Client: The target is the killing trait domain-containing protein, with this sequence: MPYTSLTTSDSSITPQIMQDEGTMKAFQSVAQSTALAVQDAVDNLRNVNTISSTAIGVAMAQMLAVPADAEQYTPIVTAAQALATSAAANFLVVGQNAATVLSGFPSK

The starting binder is this nanobody: QVQLVETGGGLVQPGGSLRLSCTASGFTFSLYLMTWYRQAPGKQRELVAVILSDGSMTNYTDSVRGRFTISRDNTKNMVYLQMNSLKPEDTAVYYCNVDSLGSWGQGTQVTVSS

Predicted starting complex, target first:
């Protein structure tokens, strides 16, 4: 079909349509990757919470079993609590960054 | 200066209850795991109960499990030991402690006499 009446480029994907499709595919890729990053952060937080709770529980049990050694375990409890706090803070940062990344894309 | 003051001891019949209190000062109480110890005449001091700095975890020596409850109030800088179903073998001087700081109070005497 000739385009001599070219107010009607009806047959084609225009540059604007291809740009919109490319933007939507990029957003979908970013959204999926961001969701995976958040899931990885959840898995890390769960792992750290398990490790830290186990270490604290064992340390407290050892304090009761051998009271003469009790003061040797309080630094271990403190370190385990710090690890869990750091992992929770890291998860918050990942979540905030994910929200920021997603807000940079049009959500129509 | 770390100070620990135990109160609430006394004479009680077997099966009775007492609540011990410990007032802590001179350190940031909410950052430290707290313990209760007891020492009977002629015996070694034993750890009775332990509570995590935020109160989320506790543990007890087997002879008191199910009868004693450790708790804390970080807004008041206090740790407590609720002692139920007391037995003559629970007779001792009870101390609260912060093991990492190495400070002891005077303790409070608990006597369970039939």
């Amino acid at each position: 079909m000739p385009y001599t009446s070219l107010t009607t480029s009806d047959s084609s994907i225009t540059p604007q349509i291809m740009q919109d499709e490319g933007t939507m595919k990029a957003f979908q890729s970013v959204a999926q990757s961001t969701a995976l990053a958040v899931q990885d952060a959840v898995d890390n937080l769960r792992n750290v919470n398990t490790i830290s709770s186990t270490a604290i529980g064992v340390a407290m049990a050892q304090m009761l079993a051998v009271p003469a050694d009790a003061e040797q375990y309080t630094p271990i409890v403190t370190a385990a609590q710090a690890l869990a706090t750091s992992a929770a803070a890291n998860f918050l940062v990942v979540g905030q960054n994910a929200a920021t990344v997603l807000s940079g894309f049009p959500s129509k | 200066q770390v100070q620990l003051v135990e109160t609430g001891g006394g004479l009680v019949q077997p099966g009775g209850s007492l609540r011990l209190s410990c007032t802590a000062s001179g350190f940031t109480f909410s950052l430290y795991l707290m313990t209760w110890y007891r020492q009977a005449p002629g015996k070694q001091r034993e750890l009775v109960a332990v509570i995590l700095s935020d109160g989320s975890m506790t543990n007890y020596t087997d002879s008191v499990r199910g009868r004693f409850t450790i708790s804390r109030d970080n807004t008041k800088n206090m740790v407590y030991l609720q002692m139920n179903s007391l037995k003559p073998e629970d007779t001792a001087v009870y101390y609260c402690n912060v093991d990492s700081l190495g400070s002891w109070g005077q303790g409070t005497q608990v006597t369970v006499s039939s």

Consultant: All the structures and binding effects here are predicted from modelled interfaces, not measured.

Client: Give a verdict on the first trial, the binder's Leu52 to Phe with Ser53 to Gly: tighter, looser or the same?

Consultant: Far looser, by prediction. In the starting CDR2 loop, Leu52 rests against the target's Ile56 and Gln81, and Ser53 hydrogen-bonds to that glutamine. The variant has no reliable pose. Phenylalanine may crowd the site, while glycine removes a hydroxyl and loosens the backbone.

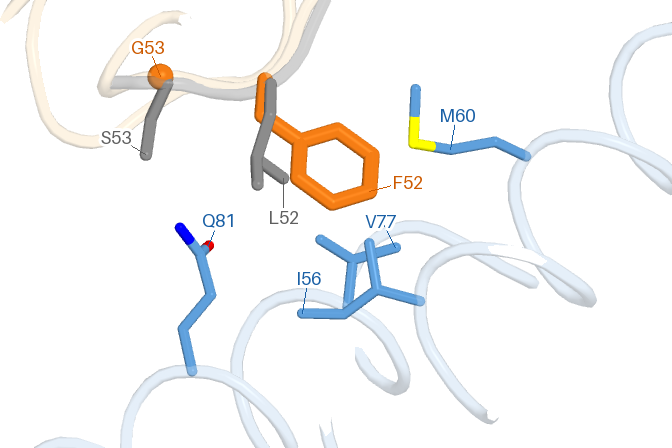
Leu52 to Phe and Ser53 to Gly, laid onto the earlier pose, with old side chains gray, new ones orange, and target Ile56, Met60, Val77 and Gln81 blue. Each close-up shows one of several predicted models, with close polar atoms joined by dashes; the text follows the consensus of the predictions, so the two can differ.

Client: What happens when the binder carries Leu33 to Tyr and Ser100 to Ala?

Consultant: Predicted binding deteriorates. Leu33, in CDR1, meets the target's hydrophobic Met63 and Val77, while Ser100, in CDR3, touches its Thr74. One mutation adds bulk and the other removes a hydroxyl, but the variant's placement is too uncertain to say which matters.

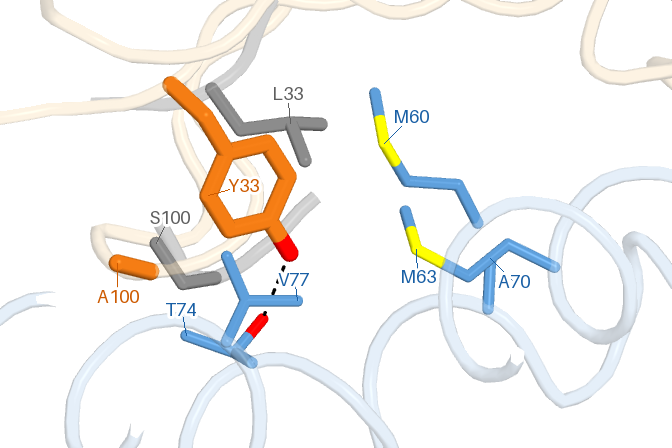
Leu33 to Tyr and Ser100 to Ala, near target Met63, Thr74 and Val77.

Client: What would you expect from Ser53 to Ala with Ser100 to Gln?

Consultant: Weaker predicted binding. Alanine cannot make serine's side-chain hydrogen bond to the target's Gln81, and glutamine needs more room beside target Thr74. Without a dependable pose, both explanations are inferences.

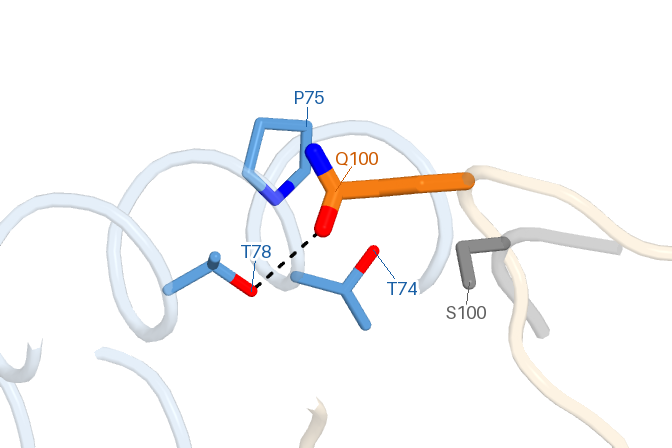
Ser100 to Gln, near target Thr74, Pro75 and Thr78.

Client: What's the outcome of Leu52 to Ile with Asn59 to Asp?

Consultant: A predicted improvement, so both mutations enter the running best. Ile52 keeps the target's Ile56 and Gln81 and adds its Val77. Asp59 retains asparagine's contact with target Leu64 and also reaches Met60. Elsewhere, the binder's Met57 gains the target's Ser53, while the binder's Asp99 eases away from target Glu71. These similarly sized replacements may fit the helical surface more closely, though neither earns the credit alone.

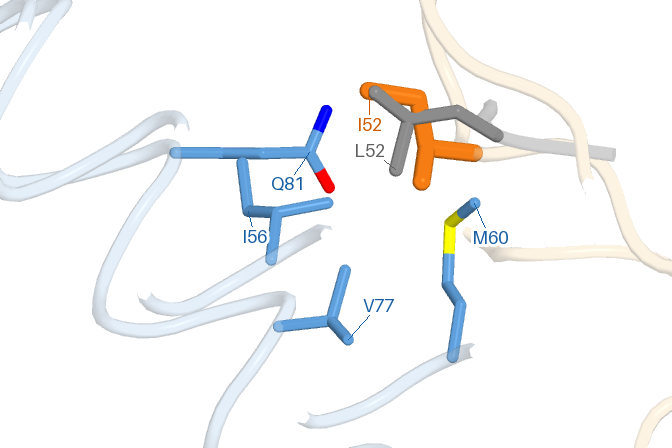
Leu52 to Ile, near target Ile56, Met60, Val77 and Gln81.

Client: True or false: Leu33 to Val with Val50 to His changes binding.

Consultant: True; a large loss is predicted, with no trustworthy pose. Val50 sits against the target's Met60, Met63 and Leu64, a greasy patch that probably suits a larger, polar histidine poorly. Shortening Leu33 could also pull it away from target Met63 and Val77.

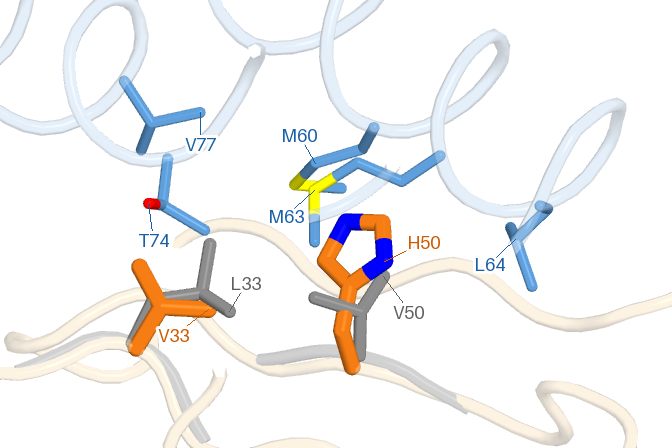
Leu33 to Val and Val50 to His, laid onto the earlier pose, near target Met60, Met63, Leu64 and Val77.

Client: Rate Asp99 to Thr with Ser100 to Tyr: helps, hurts or neutral?

Consultant: It hurts predicted binding. Asp99 only grazes the target, whereas Thr99 settles against its Ala70 and Glu71. Tyr100 keeps serine's contact with target Thr74 and adds Pro75. The contacts don't explain the decline: touching more of the target is not necessarily better.

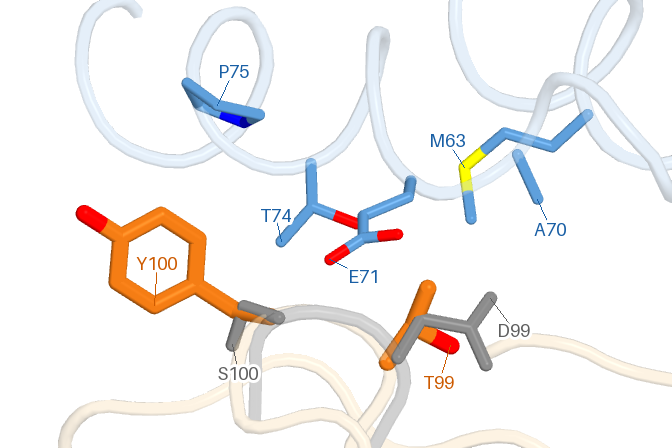
Asp99 to Thr and Ser100 to Tyr, near target Ala70, Glu71, Thr74 and Pro75.

Client: What's your verdict on Leu33 to Tyr with Asp99 to Arg?

Consultant: Much looser, as modelled, and the variant cannot be placed reliably. A ring replaces the leucine against target Met63 and Val77, while the lightly engaged Asp99 becomes long and positively charged. Together they may overcrowd this part of the interface.

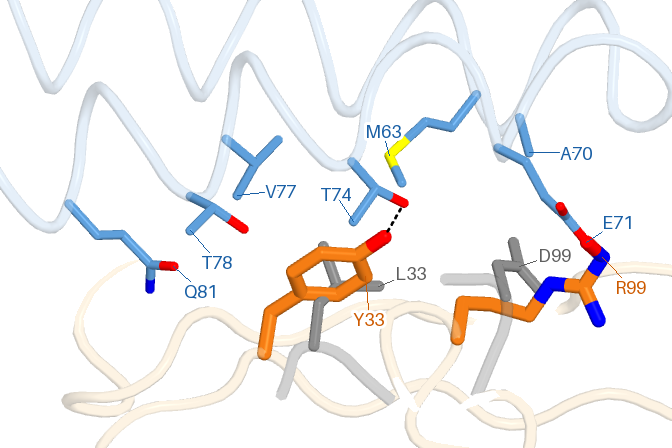
Leu33 to Tyr and Asp99 to Arg, near target Met63, Glu71, Thr74 and Val77.

Client: What happens with Leu33 to Phe and Ser53 to Leu?

Consultant: Predicted binding deteriorates sharply, and no convincing pose emerges. Phenylalanine remains hydrophobic, like the target's Met63 and Val77, but differs from leucine in shape. Leu53 lacks the hydroxyl that bonds to target Gln81. Either could contribute.

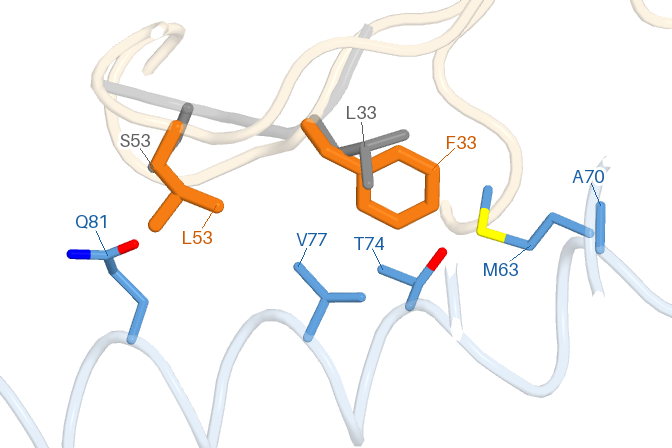
Leu33 to Phe and Ser53 to Leu, near target Met63, Val77 and Gln81.

Client: What do you expect Leu33 to Tyr with Leu101 to Ser to do to binding, if anything?

Consultant: Strengthen it, the predictions say, and both join the running best. Tyr33 keeps the target's Met63 and Val77 and also touches and hydrogen-bonds to its Thr74. Leu101 has no steady contact, and its serine replacement only brushes target Glu71. Backbone hydrogen bonds appear between binder Ser53 and target Gln81, and between binder Asp99 and target Thr74, which also pack together. In exchange, Val50 loses target Met63, and Ile52 loses target Val77 and Gln81.

Tyrosine plausibly suits a spot where hydrophobic residues border a threonine hydroxyl. Yet it also appears in two losing trials, so its value seems to depend on the surrounding residues, and Ser101 may matter too.

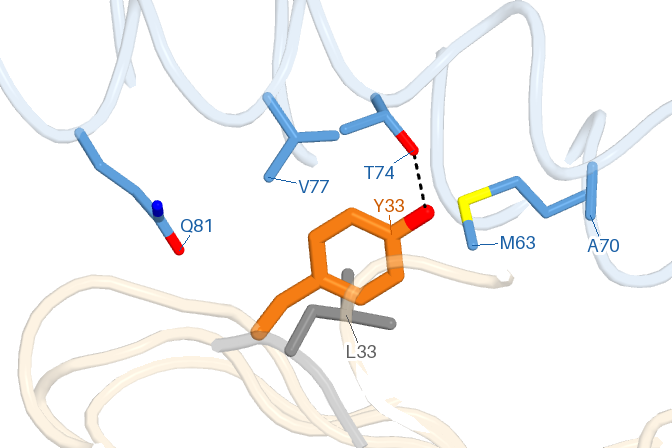
Leu33 to Tyr, near target Met63, Thr74 and Val77.

Client: What's the outcome of Asp59 to Tyr alone?

Consultant: A large reduction in predicted binding. Asp59 lies against the target's Met60 and Leu64, while the tyrosine variant finds no settled pose. Although those neighbors are hydrophobic, there may be too little room for a ring, or the aspartate's charge may matter.

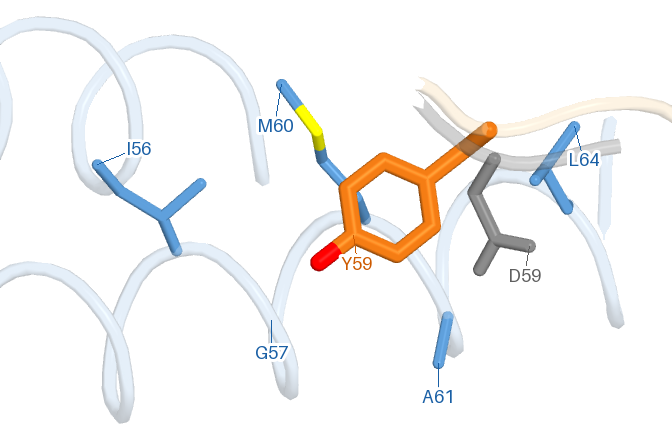
Asp59 to Tyr, near target Gly57, Met60, Ala61 and Leu64.

Client: True or false: Tyr33 to Phe with Asp59 to Leu changes binding.

Consultant: True; computed binding falls steeply, and the pose is uncertain. Phenylalanine lacks the hydroxyl for bonding to target Thr74. Leucine looks like a natural partner for target Met60 and Leu64, but making both positions more hydrophobic does not pay.

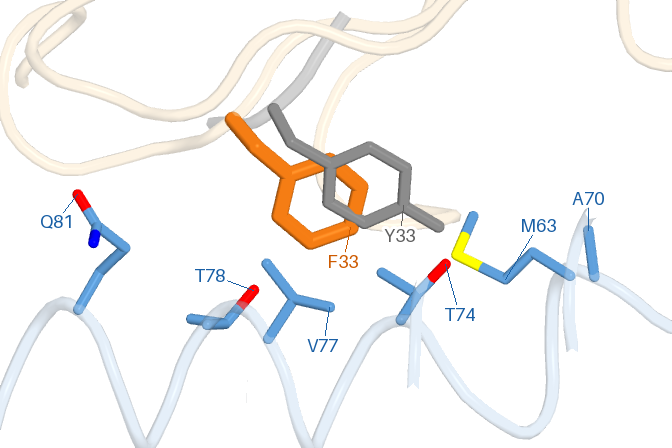
Tyr33 to Phe, near target Met63, Thr74 and Val77.

Client: How do you rate Ile52 to Met?

Consultant: It hurts, by prediction. Methionine keeps the target's Ile56 and extends to its Met60 and Val77, but the binder's neighboring Ser53 loses its backbone hydrogen bond to target Gln81. Compact, branched isoleucine may support that loop geometry better than a long, flexible chain.

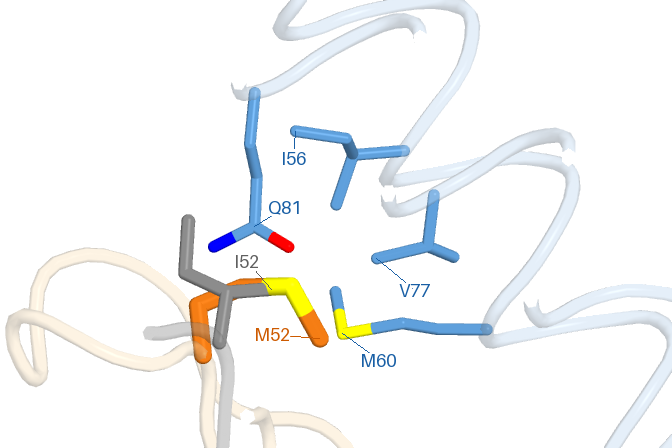
Ile52 to Met, near target Ile56, Met60, Val77 and Gln81.

Client: Ile52 to Tyr with Ser53 to Asn: tighter, looser or the same?

Consultant: Far looser in the predictions, with no credible pose. Ile52 leans on target Ile56, while the binder's Ser53 bonds to target Gln81 through both backbone and side chain. Enlarging both residues could disrupt that close fit.

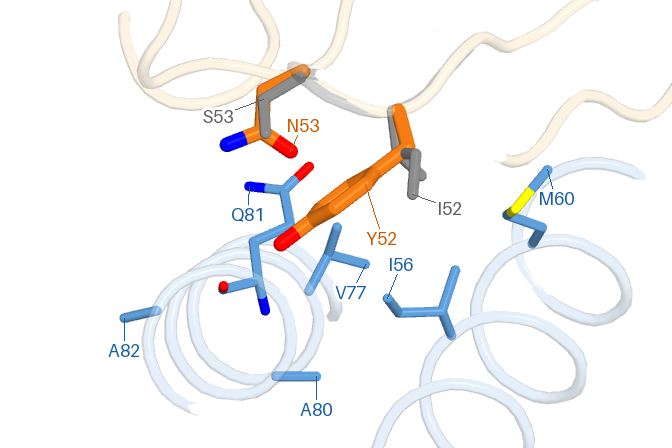
Ile52 to Tyr and Ser53 to Asn, laid onto the earlier pose, near target Ile56, Met60, Val77 and Gln81.

Client: What happens with Ile52 to Phe and Asp99 to Glu?

Consultant: Binding is expected to deteriorate greatly, and the new contacts are unclear. Glutamate keeps the charge, but its length may disturb Asp99's packing and backbone bond with target Thr74. An aromatic residue facing target Ile56 again accompanies a large loss, though always alongside another mutation.

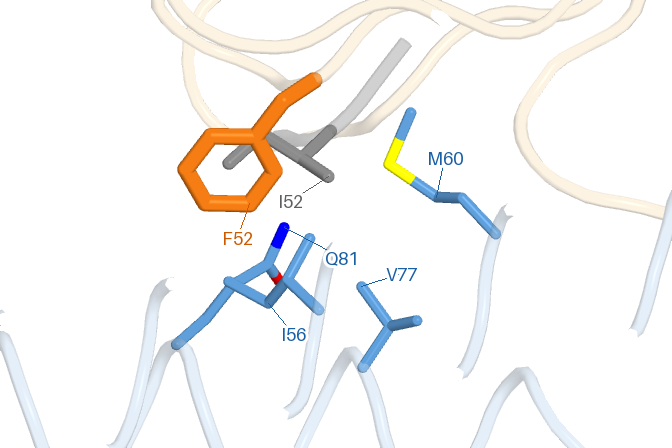
Ile52 to Phe, near target Ile56, Met60, Val77 and Gln81.

Client: What would you expect from Leu31 to Tyr with Thr35 to Ile?

Consultant: Much weaker predicted binding. In CDR1, Leu31 only skims the target's Gln81, and Thr35 its Met63. The variant lacks a reliable pose, and such light contacts don't explain the loss. An effect on the binder's own shape is possible.

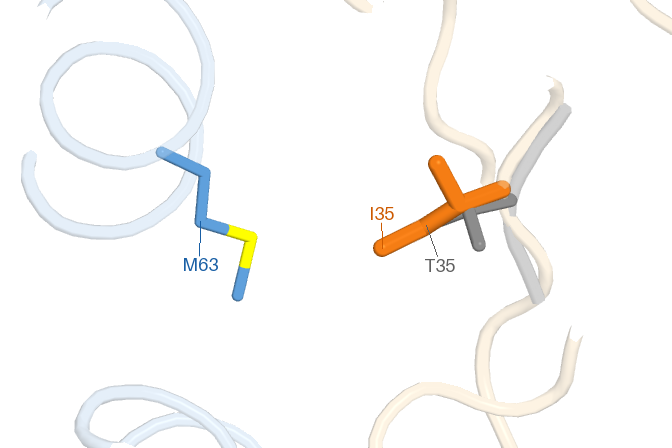
Thr35 to Ile, near target Met63.

Client: What's the outcome of Tyr33 to Leu with Ile52 to Leu?

Consultant: A predicted reduction. Both positions return to their starting residues. Leu33 holds target Met63 and Val77 but gives up Thr74, while Leu52 keeps target Ile56 and regains Gln81. The backbone bonds of the binder's Ser53 and Asp99 disappear, as does Met57's contact with the target's Ser53. This suggests that Tyr33, Ile52 or both help position other residues.

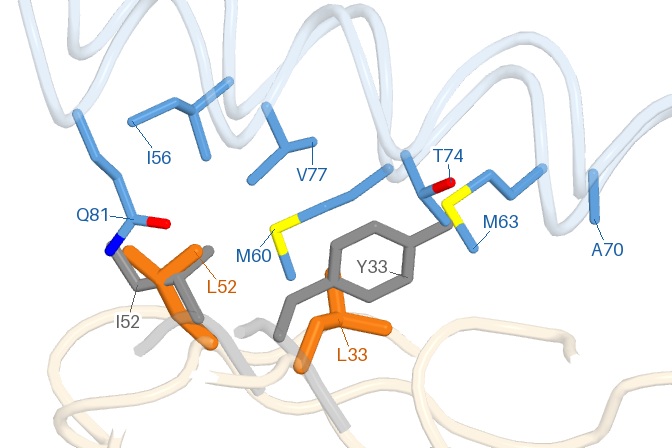
Tyr33 to Leu and Ile52 to Leu, near target Ile56, Met63, Thr74, Val77 and Gln81.

Client: True or false: Tyr32 to His changes binding.

Consultant: True; it gains predicted binding and joins the running best. Neither residue at this CDR1 position touches the target steadily, so contacts don't explain the gain. Histidine might act indirectly, through the loop carrying Tyr33.

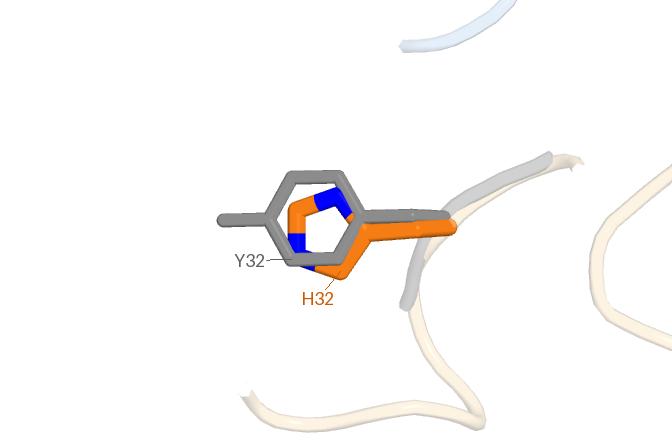
Tyr32 to His, with no target residue close enough to be drawn.

Client: Which design is best overall?

Consultant: The one combining Tyr32 to His, Leu33 to Tyr, Leu52 to Ile, Asn59 to Asp and Leu101 to Ser. Its predicted binding is far better than the starting design's, with moderate confidence in the modelled interface.

Its sequence is: QVQLVETGGGLVQPGGSLRLSCTASGFTFSLHYMTWYRQAPGKQRELVAVIISDGSMTDYTDSVRGRFTISRDNTKNMVYLQMNSLKPEDTAVYYCNVDSSGSWGQGTQVTVSS

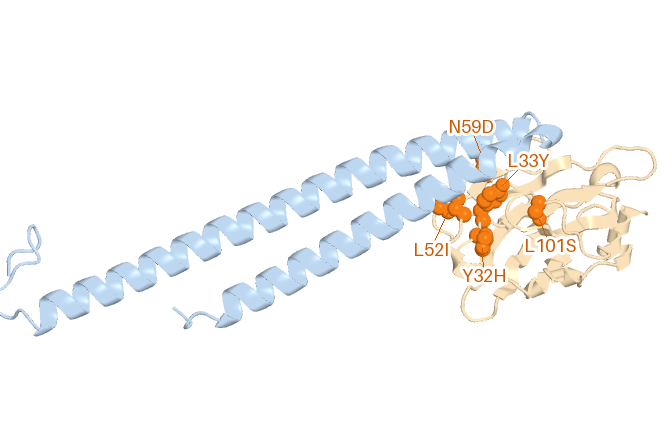
The whole final complex, with the target pale blue, the binder pale orange and side chains that differ from the start as orange spheres.

Client: What does this target want from a binder?

Consultant: The predictions favor nonaromatic hydrophobic side chains against much of its helical surface. The binder's framework Leu47 covers target Met63, Leu64 and Pro67, while Val50, Ile52 and Met57 together cover target Ser53, Ile56 and Met60. At binder position 52, isoleucine beats methionine, and at 59, beside target Met60 and Leu64, small, charged aspartate far outdoes tyrosine.

They also favor hydrogen bonds to two target residues: Thr74, through the binder's Tyr33 and a backbone bond with Asp99, and Gln81, through a backbone bond with the binder's Ser53. Tyr33 also rests on target Met63 and Val77, and the small Ser100 meets target Ala70 and Glu71. Keep His32, and keep Ser101 alongside Tyr33, since their gain comes as a pair.

The predictions disfavor variants with rings at binder positions 50, 52 or 59, or with replacements for Ser53, Asp99 or Ser100, though most of that evidence comes from paired mutations. Avoid gaining contacts at the expense of those hydrogen bonds.